# A minibinder against a Legionella geestiana nuclease

The target is a nuclease from Legionella geestiana, or possibly one domain of it: MTAPVYWVYILECENDSLYTGYTTNLLRRFEEHKRGIRCRYTRSFKPRAIAGAWYTEDRGQALSMERFLKSLGKAQKLAFITAPERLVEHFAHRGPVLIWEERDRQEVENGTQGMAGE

The starting design is a 94-residue minibinder: SKEEYKRILKEFKEYMKEVKKNYKMTEEQKFIVGAVDPYIALAIKKLIIGDEQAIARARIAVRQGKEAAKRLTKLPEVQKYFEDLLEYLEKEVN

Co-folded model of the target and the binder:
């Protein structure tokens, strides 16, 4: 069985702000944000899209990445959204980090966060 | 075979020790080498596991590792080693 993964993500919200979060299940958490569940910020400013996401098998690494991204202003977050490999390079010495890409959605859903709706 | 992949991983880790010891690198080169190293290591470790889900993650790691290696343009011996190894791994995951 493949090891579980931990996600760090940035949402683009209705008010043009960028929200940074951490989760063990990216798509389930995104649905929660859309419904205003367990986050006062996205209850007030609904998410429009997942602007970027990264995943790793190391929980501590994911938490460090979340803390780092949360410390950034909007312009810096946009730079990582535009060039997500830069965040990987920033954390490379701490272990492997993968970038979420739409082409991988099905493989990631089937292998890392439980069964896809089959 | 799993034994072959284990040997390759051991050889790779020894090579990375020599790179860090013997090459003067700019900060950008250190970041790129540091990104490619974990992609390669992850891909080989997943090949050792060998199930369908592990191979799928290895495939993603190889693809992203190949993109990272392209940026290592002024350390050609290391870049060629990475590119050759990633090409081998690509065949193994596909």
């Amino acid at each position: 069985m493949t090891a579980p993964v931990y996600w760090v993500y940035i949402l683009e919200c209705e008010n043009d702000s960028l929200y940074t979060g951490y989760t063990t299940n990216l798509l389930r958490r995104f649905e929660e944000h859309k419904r205003g569940i367990r986050c006062r910020y996205t209850r007030s400013f609904k998410p429009r899209a997942i602007a970027g996401a990264w995943y790793t098998e190391d929980r501590g690494q994911a938490l460090s990445m979340e803390r780092f991204l949360k410390s950034l202003g909007k312009a810096q977050k946009l730079a990582f959204i535009t060039a997500p490999e830069r965040l990987v390079e920033h954390f490379a010495h701490r272990g492997p980090v993968l970038i979420w890409e739409e082409r991988d959605r099905q493989e990631v859903e089937n292998g890392t966060q439980g069964m896809a709706g089959e | 075979s799993k034994e072959e992949y284990k040997r390759i991983l051991k050889e790779f880790k020894e090579y990375m020790k020599e790179v860090k010891k013997n090459y003067k690198m700019t900060e950008e080169q250190k970041f790129i080498v540091g990104a490619v190293d974990p992609y390669i290591a992850l891909a080989i470790k997943k090949l050792i596991i060998g199930d369908e889900q592990a191979i799928a993650r290895a495939r993603i790691a190889v693809r992203q590792g190949k993109e990272a290696a392209k940026r290592l343009t002024k350390l050609p011996e290391v870049q060629k080693y990475f590119e050759d190894l990633l090409e081998y791994l690509e065949k193994e995951v596909n």

The site centres on a target loop carrying the nonpolar Pro96, Leu98 and Ile99. Around it lie the target's amino terminus and the acidic Glu57, Glu89, Glu101, Asp104 and Glu107. The binder meets this surface with helices 2 and 3 and the loop between them.

All structures and binding outcomes here are computed rather than measured. Each variant is made from, and compared with, the running best, initially the starting design.

## The central loop and its acidic rim

When Gln64 to Tyr is introduced in binder helix 3, the predicted complex is far weaker. Gln64 lies against target Leu98 and Ile99 and hydrogen-bonds to the Ile99 backbone. The variant cannot be placed reliably on the target, perhaps because a rigid ring cannot reproduce the amide's fit.

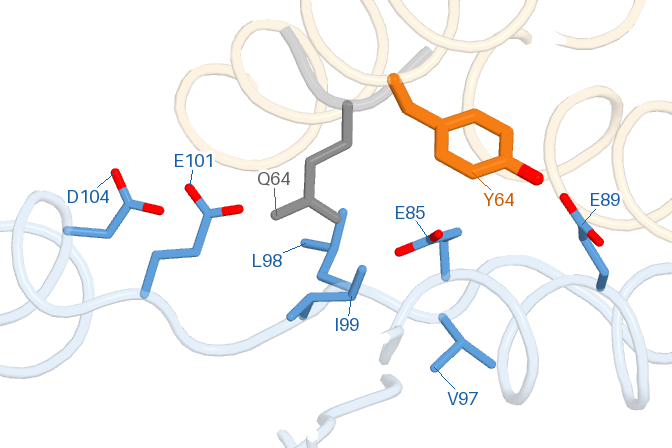
Gln64 to Tyr, overlaid on the earlier pose near target Leu98 and Ile99, with the old side chain gray, the new one orange and target residues blue. In every panel, a dashed line is a polar contact in that particular model; the description keeps to bonds found in a majority of the models.

Where Phe31 to Lys is made in helix 2, the binder's predicted affinity climbs. Phenylalanine only grazes target Glu89, and lysine only grazes Glu89 and Ala92. A positive charge may suit this acidic neighbourhood, but the contacts do not explain the gain. This variant becomes the running best.

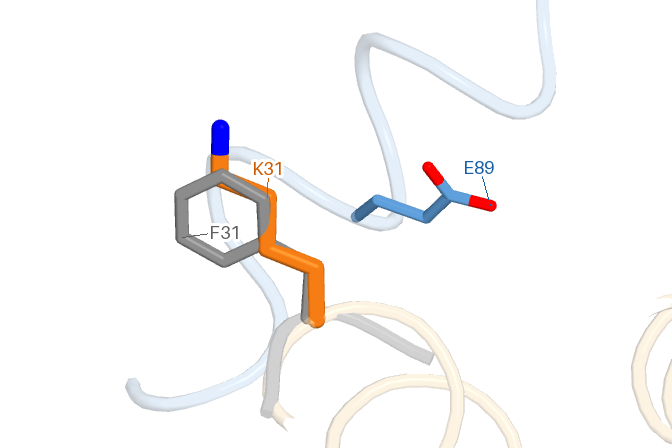
Phe31 to Lys beside target Glu89.

Lys46 to Ser in helix 2, with Ala56 to Arg in helix 3, gives essentially no predicted change from the running best. The salt bridge from Lys46 to target Glu57 disappears, and position 56 trades target Glu107 for Asn110. Elsewhere, binder Asp51 gains a hydrogen bond to target Thr2, while binder Ala35 leaves target Glu89. The bridge seems dispensable or compensated, and neither substitution is kept.

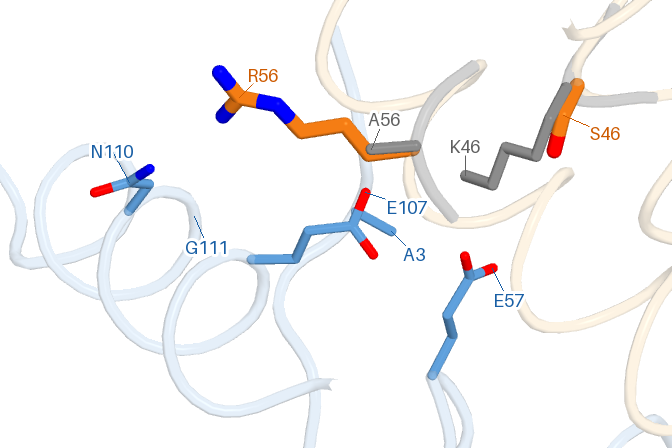
Lys46 to Ser and Ala56 to Arg, with target Glu57, Glu107 and Asn110.

When Tyr39 to Leu and Arg63 to Asp are introduced, the modelled complex is far weaker, with no dependable arrangement. In helix 2, Tyr39 had covered target Val88 and Leu98 and hydrogen-bonded to the Val97 backbone. In helix 3, Arg63 had formed salt bridges with target Glu101 and Asp104, which would probably repel aspartate. Either substitution could be responsible.

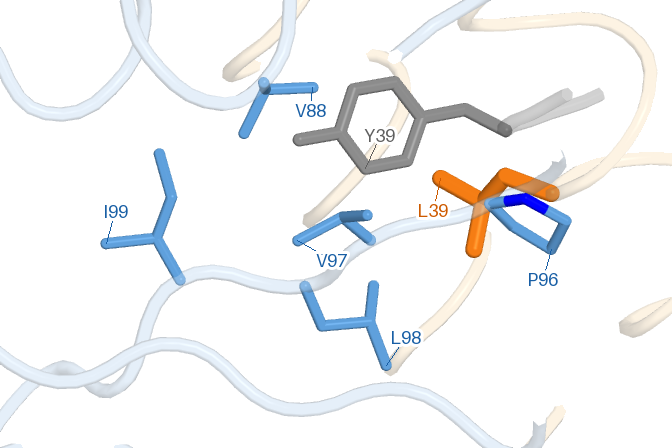
Tyr39 to Leu, overlaid on the earlier pose near target Val88, Val97 and Leu98.

Where Arg71 to Tyr is made in helix 3, predicted affinity falls steeply. Arg71 rests against target Glu85 and forms a salt bridge with Glu89, whereas the variant finds no credible placement. The likely cost is the charge pair, which tyrosine cannot supply.

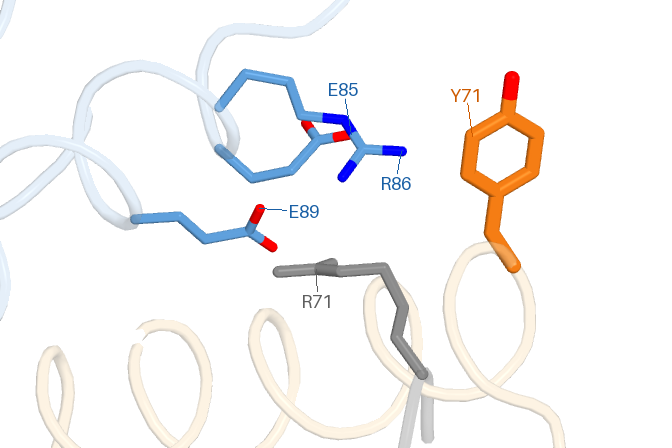
Arg71 to Tyr, overlaid on the earlier pose near target Glu85, Arg86 and Glu89.

Pro38 to Lys with Arg71 to Gly is a large predicted regression from the running best. Pro38, in helix 2, had nestled against target Gly95 and Pro96, and the new geometry is uncertain. Lysine may crowd that loop, while glycine gives up the bridge to target Glu89 and may loosen helix 3. The effects cannot be separated.

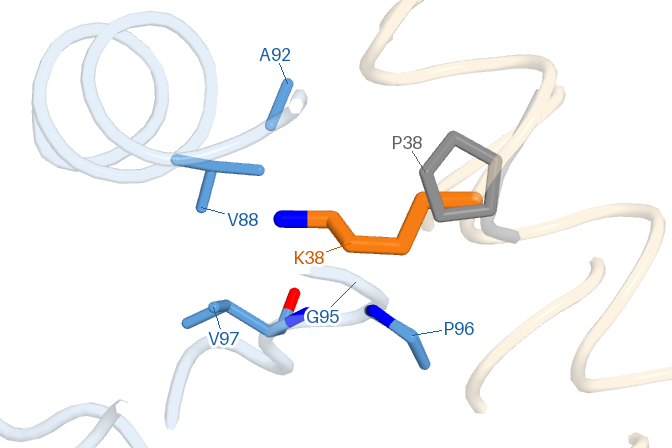
Pro38 to Lys, overlaid on the earlier pose near target Ala92, Gly95 and Pro96.

When Gln64 to Trp is introduced, the predicted complex is far weaker. As with tyrosine, no reliable pose emerges, suggesting that the backbone of target Ile99 needs a slender hydrogen-bonding partner.

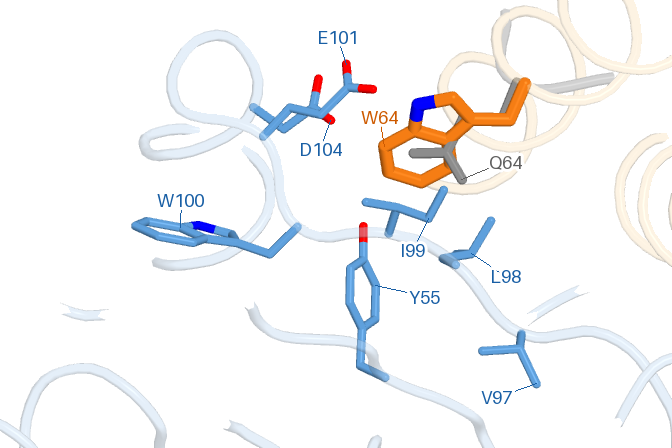
Gln64 to Trp, overlaid on the earlier pose near target Leu98 and Ile99.

Where Pro38 to Asn and Ile49 to Glu are made in helix 2, predicted affinity rises. Asn38 keeps proline's contacts with target Gly95 and Pro96 and adds hydrogen bonds to the backbone of Ala92 and Gly95, which proline cannot donate. Position 49, previously without a steady partner, merely brushes target Met1.

Binder Ile32 replaces Ala35 against target Glu89, binder Asp51 settles against target Met1, and binder Tyr39 loses its bond to target Val97. Asn38 is a plausible source of the gain, but this variant does not isolate it. Both substitutions join Lys31 in the running best.

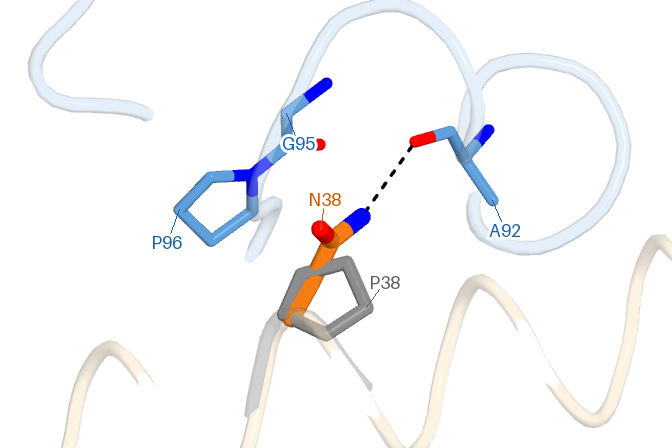
Pro38 to Asn beside target Ala92, Gly95 and Pro96.

## The target's amino terminus and the periphery

Lys31 to Asp with Gln53 to Ser is predicted to be about level with the running best. Asp31 touches target Glu89, as lysine does in the running best, although binder Glu28 loses a salt bridge to target Arg86. In helix 3, Ser53 hydrogen-bonds to the backbone of target Thr2 but lacks glutamine's reach to Asn110 and Gly111. Positive charge at position 31 thus appears inessential. The pair is not kept.

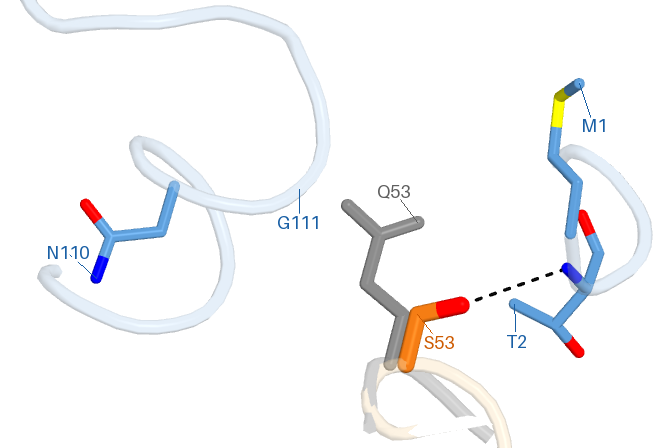
Gln53 to Ser, with target Thr2, Asn110 and Gly111.

When Asp51 to Phe and Ala56 to Asn are introduced, the predicted complex is about as tight as before. In the binder's loop, Phe51 stays against target Met1 without aspartate's hydrogen bond to its backbone, and Asn56 meets target Glu107 as alanine does. Both positions seem permissive, and the running best stands.

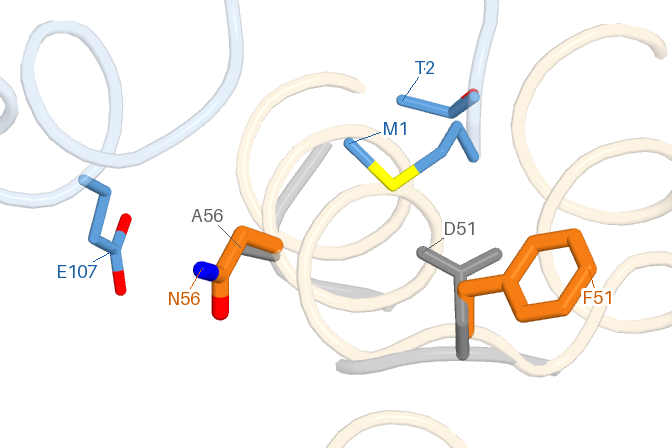
Asp51 to Phe and Ala56 to Asn, with target Met1, Thr2 and Glu107.

## The patch around target Pro96 and Leu98

Where Leu42 to Arg and Arg71 to Gln are made, predicted affinity drops sharply, and the binder's placement becomes unreliable. Leu42, in helix 2, had covered target Pro96 and Leu98, a nonpolar surface ill suited to a charge. Glutamine also forfeits the salt bridge to target Glu89, so either change may account for the loss.

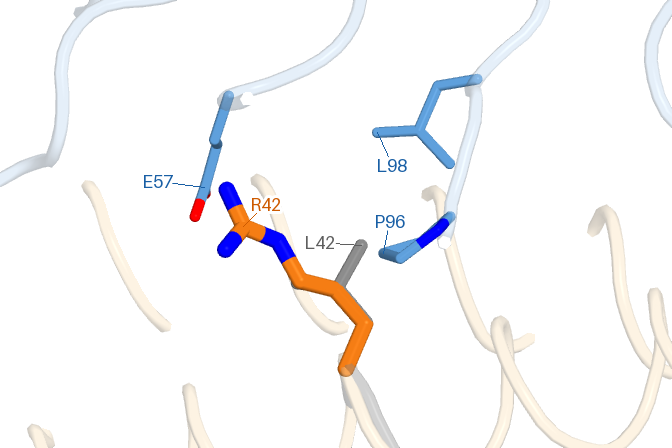
Leu42 to Arg, overlaid on the earlier pose near target Glu57, Pro96 and Leu98.

Leu42 to Phe alone brings no appreciable predicted change and is not kept. The ring retains target Pro96 and Leu98 and reaches Glu57. However, binder Arg57 and Gln64 lose their packing against target Leu98, as does binder Asp51 against target Met1. The patch apparently accepts a larger nonpolar group without rewarding it.

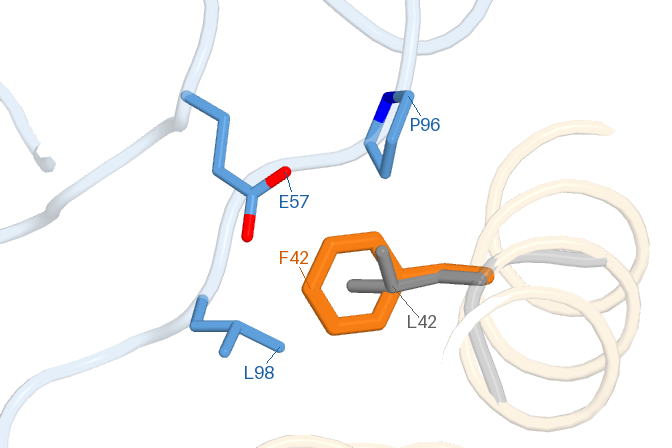
Leu42 to Phe beside target Glu57, Pro96 and Leu98.

When Asn38 to Leu is introduced together with Leu42 to Phe, the modelled complex is weaker. Phe42 makes the same contacts as it does alone, and Leu38 touches target Ala92, Gly95 and Pro96 without hydrogen-bonding to them. Binder Ile32, Asp51 and Gln53 also lose contacts. Since Phe42 alone is neutral, the decline points to position 38, probably its missing bonds to the target backbone.

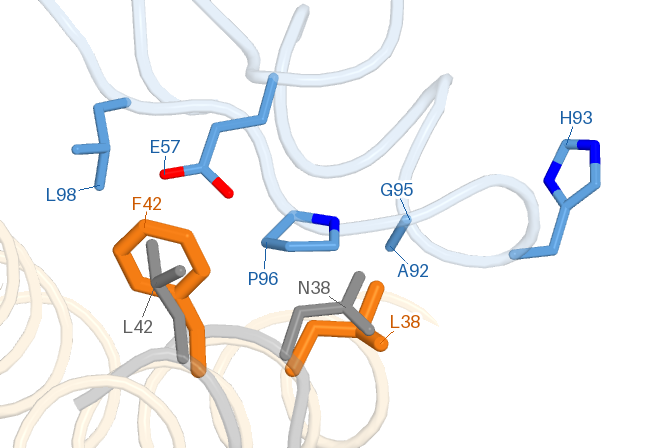
Asn38 to Leu and Leu42 to Phe, with target Ala92, Gly95, Pro96 and Leu98.

## The charged flanks

Where Arg63 to Lys is made, predicted affinity is preserved. Lysine keeps the salt bridges to target Glu101 and Asp104 and remains near the like-charged Arg103, while binder Ile60 loses touch with target Asp104. The charge seems to matter more than the group carrying it. Arg63 stays.

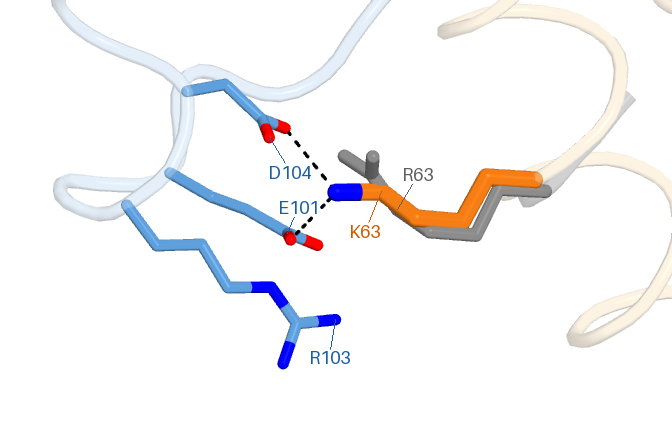
Arg63 to Lys among target Glu101, Arg103 and Asp104.

Asp51 to Tyr with Arg63 to Gln is a large computed regression from the running best. The binder adopts a different pose, in which position 51 leaves target Met1 for Glu102 and Arg103, and Gln63, without the salt bridges, only skims target Leu78. Because an aromatic residue at position 51 is tolerated in an earlier variant, the lost charge is the likelier cause, though it is not tested alone.

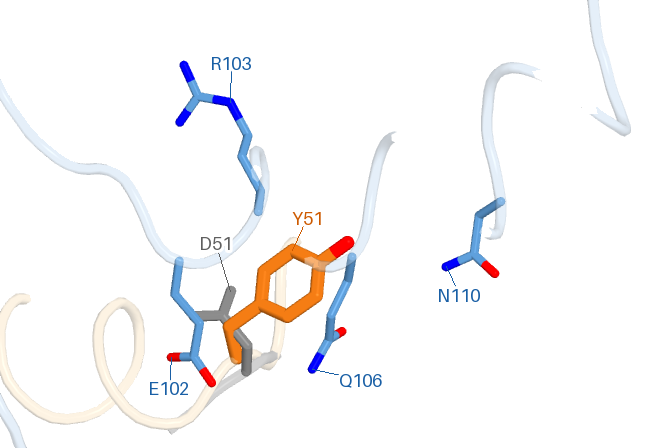
Asp51 to Tyr near target Glu102 and Arg103, with the earlier binder overlaid on the variant's pose.

When Glu28 to Met is introduced in helix 2, the predicted complex is scarcely different in strength. A salt bridge with target Arg86 gives way to a glancing contact with Glu89, so that bridge probably contributes little. Glu28 is retained.

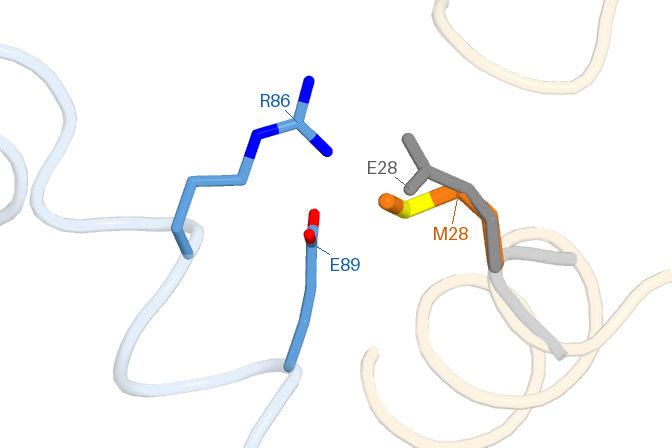
Glu28 to Met, with target Arg86 and Glu89.

Where Arg57 to Phe and Arg63 to Glu are made in helix 3, predicted affinity falls a long way. Phe57 lies against target Val5, Tyr55 and Leu98, but lacks arginine's salt bridge to target Glu57 and hydrogen bond to the Ala3 backbone. Glu63 pairs with target Arg103 instead of Glu101 and Asp104, and binder Asp51 and Gln53 lose contacts too. The new interactions apparently fail to repay the old, though neither substitution can be blamed alone.

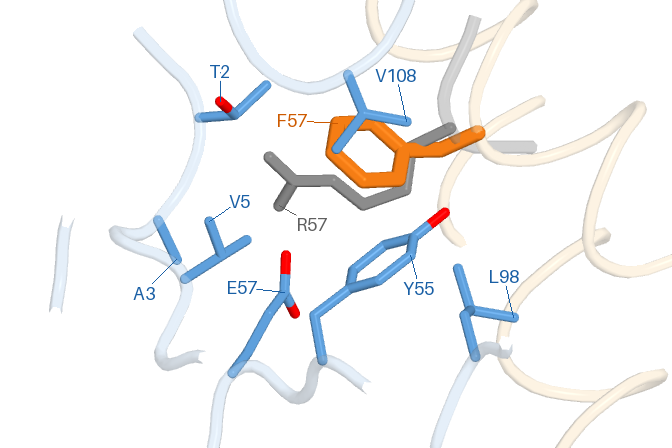
Arg57 to Phe among target Ala3, Val5, Tyr55, Glu57 and Leu98.

Ala56 to Arg alone is predicted to match the running best and is not kept. Alanine sits against target Glu107, whereas arginine only brushes Glu107, Asn110 and Gly111, and binder Gln53 loses its bond to target Asn110. A nearby acid does not guarantee a salt bridge.

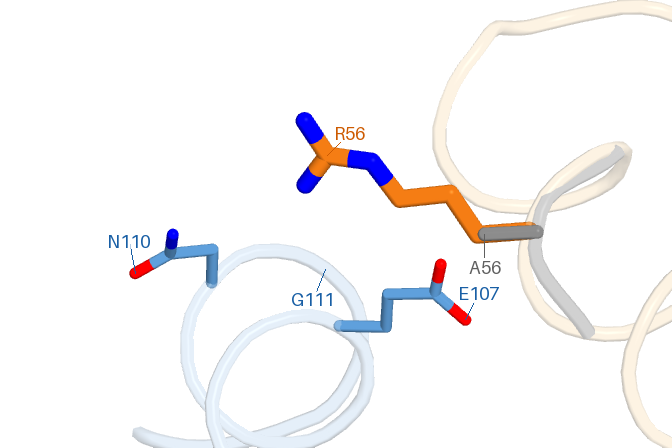
Ala56 to Arg beside target Glu107, Asn110 and Gly111.

## The whole interface

The best design overall carries Phe31 to Lys, Pro38 to Asn and Ile49 to Glu, and is predicted to bind far better than the start: SKEEYKRILKEFKEYMKEVKKNYKMTEEQKKIVGAVDNYIALAIKKLIEGDEQAIARARIAVRQGKEAAKRLTKLPEVQKYFEDLLEYLEKEVN

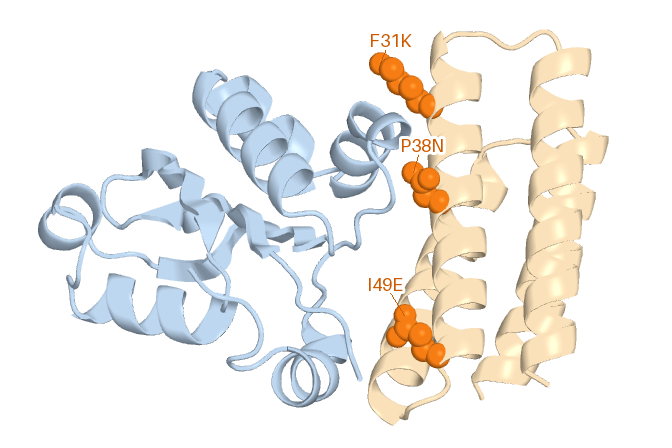
The final complex, with the target pale blue, the binder pale orange and side chains that differ from the start as orange spheres.

The predictions favor a binder that covers the target's central loop and hydrogen-bonds to its backbone. This calls for amides at binder positions 38 and 64, leucine or phenylalanine at 42, and probably tyrosine at 39. Around that core they favor positive charges facing target acids: arginine at 71 for Glu89, arginine or lysine at 63 for Glu101 and Asp104, and probably arginine at 57 for Glu57. Binder positions 28, 46, 51, 53 and 56 appear more forgiving, and position 31 does better with lysine than phenylalanine while apparently accepting aspartate.

The clearest things to avoid are bulky aromatics at binder position 64 and tyrosine at 71. Paired substitutions also argue, less directly, against leucine or lysine at 38, arginine at 42, and removing the positive charge at 57 or 63.